# Mutating a minibinder against a blue-light sensor protein

A phenylalanine in a loop near the target's N terminus offered a large aromatic surface at a site otherwise rich in acidic residues and prolines. The target was an Alcaligenaceae protein annotated as a sensor of blue light using FAD, and the binder was a 90-residue minibinder with three helices. All structures and binding effects were computed, not measured.

Target sequence: MQDPFGDPLPASAANKNYLMLVSVSKDNAKAIQNVLTNLKETVDKNAWPLWVDSKGLGVFIKTDLVAGEIRHAAFQGVAGDFTDIKDALVVEVGPDWYASDDSPMKNWLTAHVGAPSVPPLDSRLKRRKGGPKRA

Starting binder: HEEEEVEDLSEEERKEVQKLLLLLKALLTRAQIAMSMLEEGEATPEQAMEMLRRTARKFRKVPRTPGNAERYDKVADEIKEMFREILARQ

In the starting model, binder helix 1 lay against target T42, L65, E69 and H72, while helices 2 and 3 surrounded target P4 and F5. This design was the initial running best.

## Trial 1: A26I/E42D

With A26I/E42D in place, the target was predicted to be engaged far worse than by the running best. Binder A26 had grazed target E41 and T42, and binder E42 had hydrogen-bonded to target H72. The variant had no reliable pose, so crowding by isoleucine and the shorter reach of aspartate remained guesses.

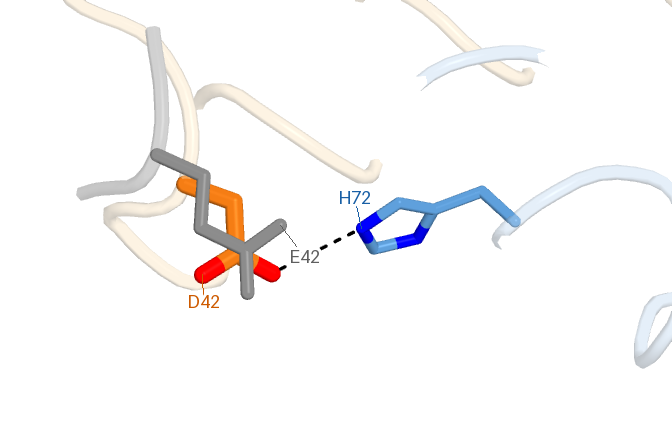
Binder E42D beside target H72, with the old side chain gray, the new one orange and the target blue. Each close-up shows one of several predicted models, with close polar atoms joined by dashes; some don't hold up in repeat predictions, and the text doesn't count them.

## Trial 2: A76K/K80R

For A76K/K80R, predicted binding was about steady. On helix 3, K76 rested against target F5, which alanine had only brushed. Binder R80 kept lysine's contact with that ring and added a salt bridge to target D3. These additions brought no clear benefit, and the starting design stayed.

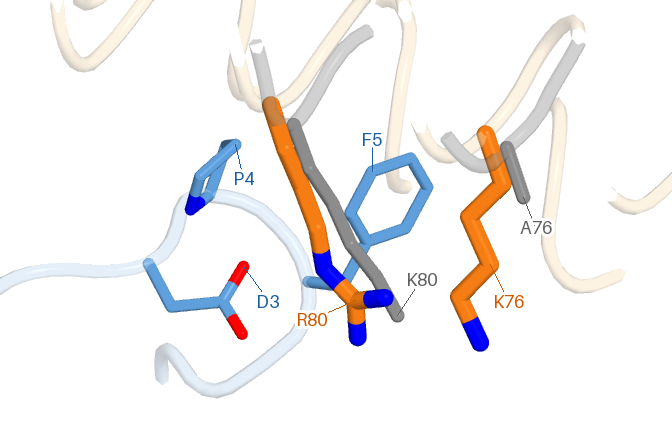
Binder K80R and A76K with target D3, P4 and F5.

## Trial 3: T29Y/R30S/R84D

For the T29Y/R30S/R84D variant, computed affinity fell sharply, and no dependable pose emerged. Binder T29 had contacted target T42 and Q76, while binder R30 had bonded to the backbone of target T42 and V43 and paired with D64. Binder R84 had no lasting contact. Tyrosine may have been too bulky, or serine too short.

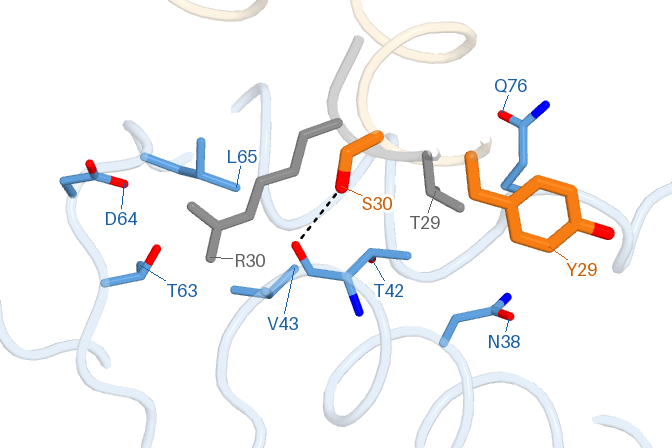
Binder R30S and T29Y near target T42, V43, D64, L65 and Q76.

## Trial 4: M51Y/F59L/K80E

The predicted binding outcome for M51Y/F59L/K80E was a large loss. Binder M51 had touched target E69, and binder F59 and K80 had flanked target F5. Glutamate near target D3 could have been repelled, but the variant's placement was too uncertain to tell.

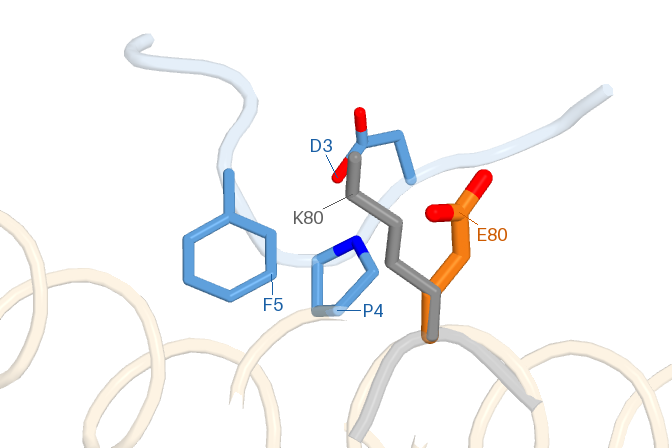
Binder K80E, laid onto the earlier design's pose, with target D3, P4 and F5.

## Trial 5: A26S/M51R/K80R

The A26S/M51R/K80R variant bound better in the model and became the running best. Binder S26 turned a marginal contact into a hydrogen bond to the target E41 backbone. On helix 2, where methionine had simply leaned on target E69, R51 formed salt bridges with D64 and E69 and bonded to the D64 backbone. Binder R80 again paired with target D3.

Arginine plausibly suited these acidic patches. Since K80R had brought no gain alongside A76K, the other mutations seemed likelier contributors, though neither was isolated.

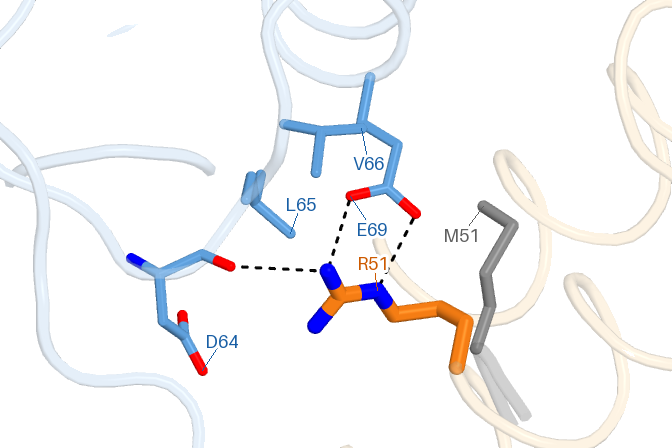
Binder M51R with target D64, L65, V66 and E69.

## Trial 6: S26A/R53V/I79K

S26A/R53V/I79K made predicted binding weaker and was dropped. Without a hydroxyl, binder A26 lost the bond to target E41. Binder V53 and K79 lost their predecessors' contacts with target P4 and F5, respectively, and binder F59 also left F5. Loosening at both parts of the site probably contributed.

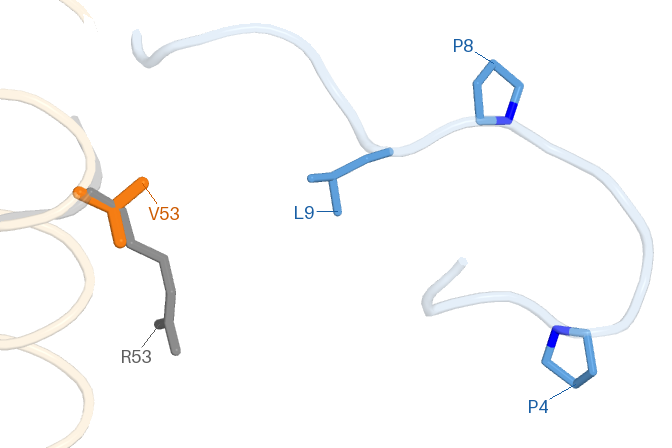
Binder R53V near target P4, P8 and L9.

## Trial 7: E42L/A56D

With E42L/A56D in place, modelled engagement was worse than for the running best. Leucine in the binder loop could not keep glutamate's hydrogen bond to target H72. On helix 2, D56 gave up alanine's packing against target P4 and F5, perhaps because a charge was unwelcome beside those nonpolar rings.

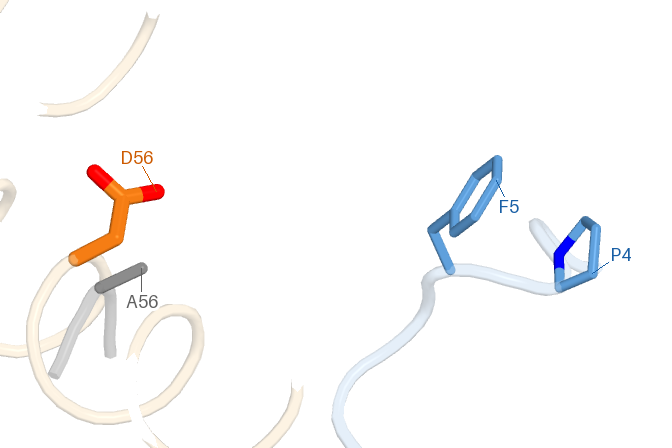
Binder A56D with target P4 and F5.

## Trial 8: K25R/R60K/L87A

For K25R/R60K/L87A, computed binding held roughly steady, and the running best stood. Binder R25 preserved a salt bridge to target E41, and binder K60 preserved both packing and a backbone hydrogen bond at target F5. Binder A87 no longer reached target Q2, suggesting that this contact mattered little.

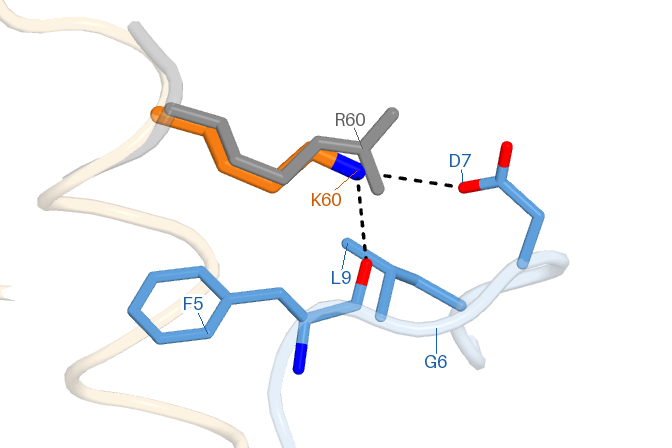
Binder R60K with target F5, G6, D7 and L9.

## Trial 9: I33E/K58L/R60E

For I33E/K58L/R60E, predicted affinity fell steeply, leaving no trustworthy pose. Binder I33 had nestled against target E69, H72 and A73, binder K58 had paired with target D64, and binder R60 had held target F5. Shifting the binder toward negative charge plausibly set it against this acidic surface.

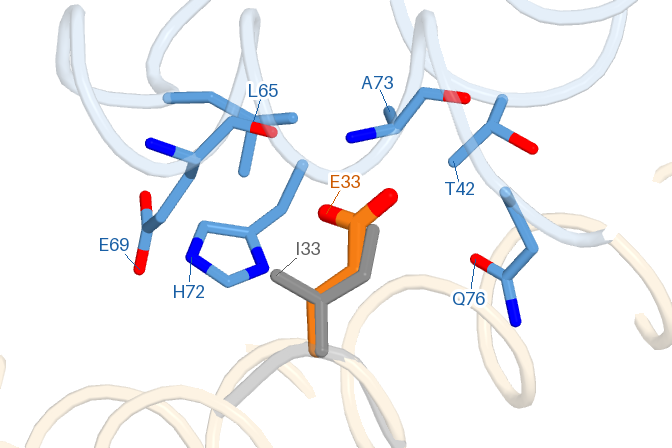
Binder I33E, laid onto the earlier design's pose, near target E69, H72 and A73.

## Trial 10: E42K/K58L/R60Q

Against the running best, E42K/K58L/R60Q came out as a loss in computed binding. Binder K42 lost the hydrogen bond to target H72, and uncharged binder L58 lost the salt bridge to target D64. Binder Q60 retained arginine's interactions with target F5, so the other mutations were the likelier causes.

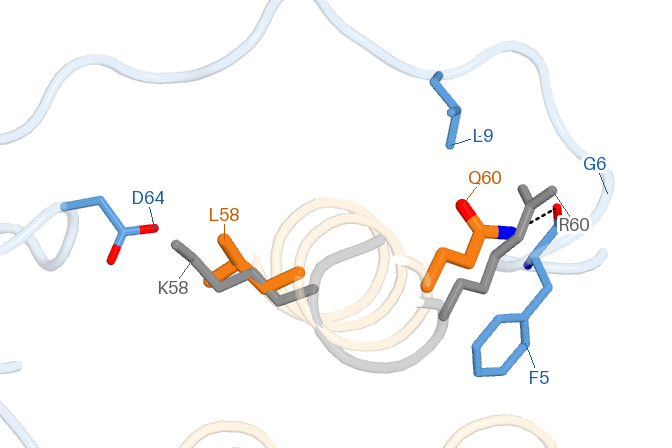
Binder R60Q and K58L with target F5, G6, L9 and D64.

## Trial 11: T29S/R30Q

The T29S/R30Q variant was predicted to bind better and was carried forward. Binder S29 added a hydrogen bond to target T42, against which threonine had only packed. Binder Q30 kept the bond to the target T42 backbone and the contact with L65, but surrendered arginine's links to V43 and D64. Binder S36 newly bonded to target H72. The smaller side chains may have let helix 1 settle more favorably.

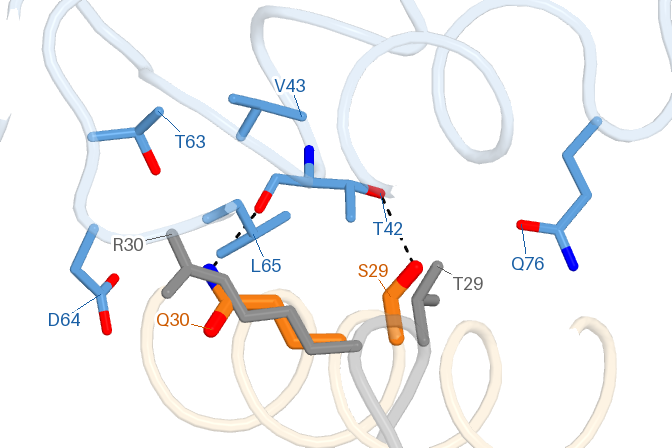
Binder R30Q and T29S near target T42, V43, D64 and L65.

## Trial 12: K58Y/A76M/R80F

K58Y/A76M/R80F made modelled binding much weaker. Binder Y58 replaced the salt bridge to target D64 with a hydrogen bond, and binder M76 still touched target F5. Binder F80 covered target D3, P4 and F5 but could not pair with the aspartate. Binder S29 and S36 also lost their hydrogen bonds. Aromatic packing apparently could not replace charge pairing.

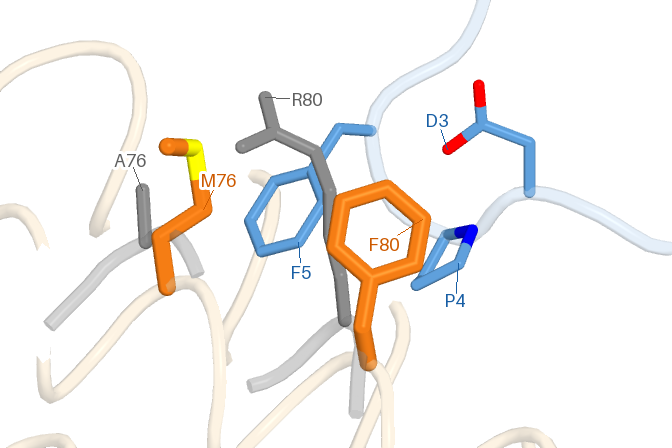
Binder R80F and A76M with target D3, P4 and F5.

## Trial 13: M37D/F59Y/A76S

With M37D/F59Y/A76S in place, predicted engagement was far worse, and the binder could not be placed reliably. Binder M37 had lain across target G68, E69 and H72, while binder F59 and A76 had bordered target F5. Aspartate facing target E69 was one possible cause.

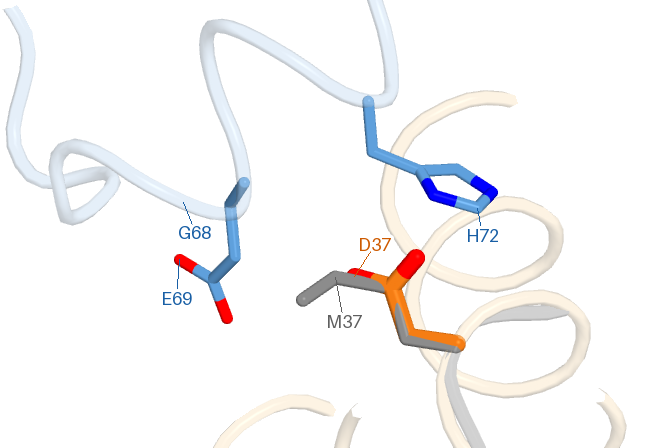
Binder M37D, laid onto the earlier design's pose, with target G68, E69 and H72.

## Trial 14: I33V/L52Y/K58H

For I33V/L52Y/K58H, computed binding was much lower. Binder V33 kept target E69 and A73 but lost H72, and binder Y52 pressed on target P4, which leucine had scarcely reached. Binder H58 hydrogen-bonded to target D64 without lysine's salt bridge. The lost charge may have mattered, though the contacts did not fully explain so large a drop.

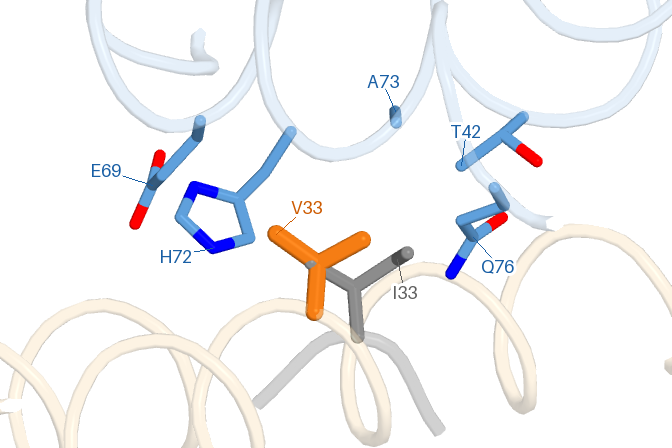
Binder I33V with target T42, E69, H72, A73 and Q76.

## Trial 15: R60K/A76S

For R60K/A76S, predicted affinity stayed about level, and neither mutation was kept. Binder K60 again reproduced arginine's interactions with target F5, while binder S76 made fainter contact with that ring than alanine had. Both positions seemed tolerant of conservative changes.

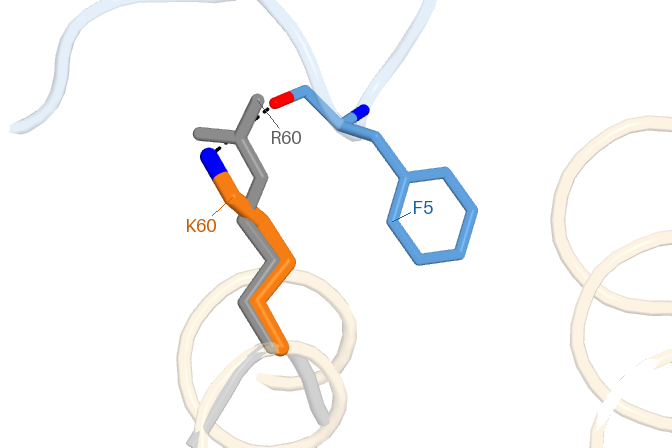
Binder R60K beside target F5.

## Trial 16: I33V/F83Y

The predicted binding outcome for I33V/F83Y was a gain, and both mutations were kept. Binder V33 retained isoleucine's contacts with target E69, H72 and A73. On helix 3, Y83 kept phenylalanine's contacts with target Q2 and P4, extended to D3 and hydrogen-bonded to D7. Binder R53 and R54 gained contacts with target P8 and L9, respectively. The tyrosine hydroxyl was a plausible contributor, although F83Y was never tested alone.

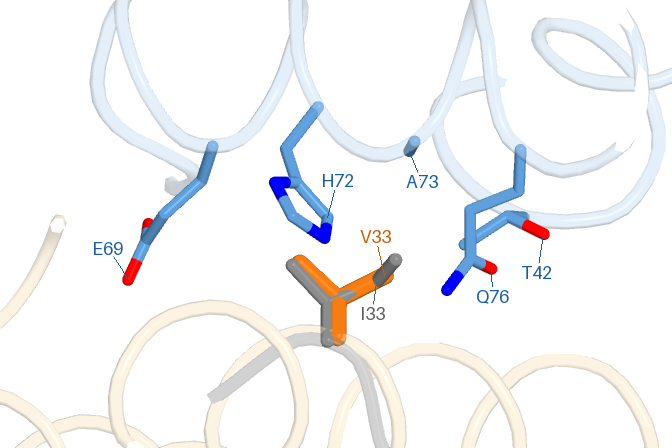
Binder I33V among target T42, E69, H72, A73 and Q76.

## The final design and what the predictions favored

The overall best design came from trial 16 and carried A26S/T29S/R30Q/I33V/M51R/K80R/F83Y. It was predicted to bind far better than the start, with a confidently modelled interface.

Final binder: HEEEEVEDLSEEERKEVQKLLLLLKSLLSQAQVAMSMLEEGEATPEQAMERLRRTARKFRKVPRTPGNAERYDKVADEIREMYREILARQ

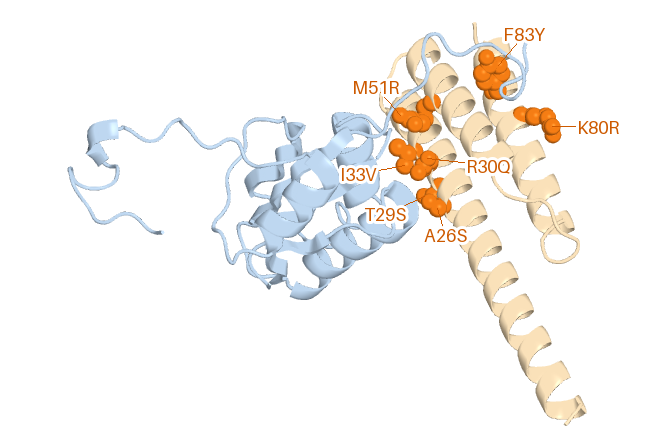
The final complex, with the target pale blue, the binder pale orange and side chains that differ from the start as orange spheres.

Because mutations came in groups, preferences at single positions were inferences. On binder helix 1, the predictions favored neutral hydrogen-bonding side chains, S26, S29 and Q30, facing target E41 and T42. Nonpolar binder V33 and M37 covered target E69 and H72, with binder S36 and E42 bonding to the histidine.

Around target P4 and F5, they favored a small binder A56, nonpolar F59 and I79, and a long R53, with Y83 offering a hydroxyl to target D7. They also favored positive charge opposite the target's acids: binder R51 at target D64 and E69, binder K58 at target D64, and binder R80 at target D3.

Predicted binding fell in every variant that replaced binder E42 or K58, or placed an acid at binder position 33, 37, 56, 60 or 80, making these the main changes to avoid.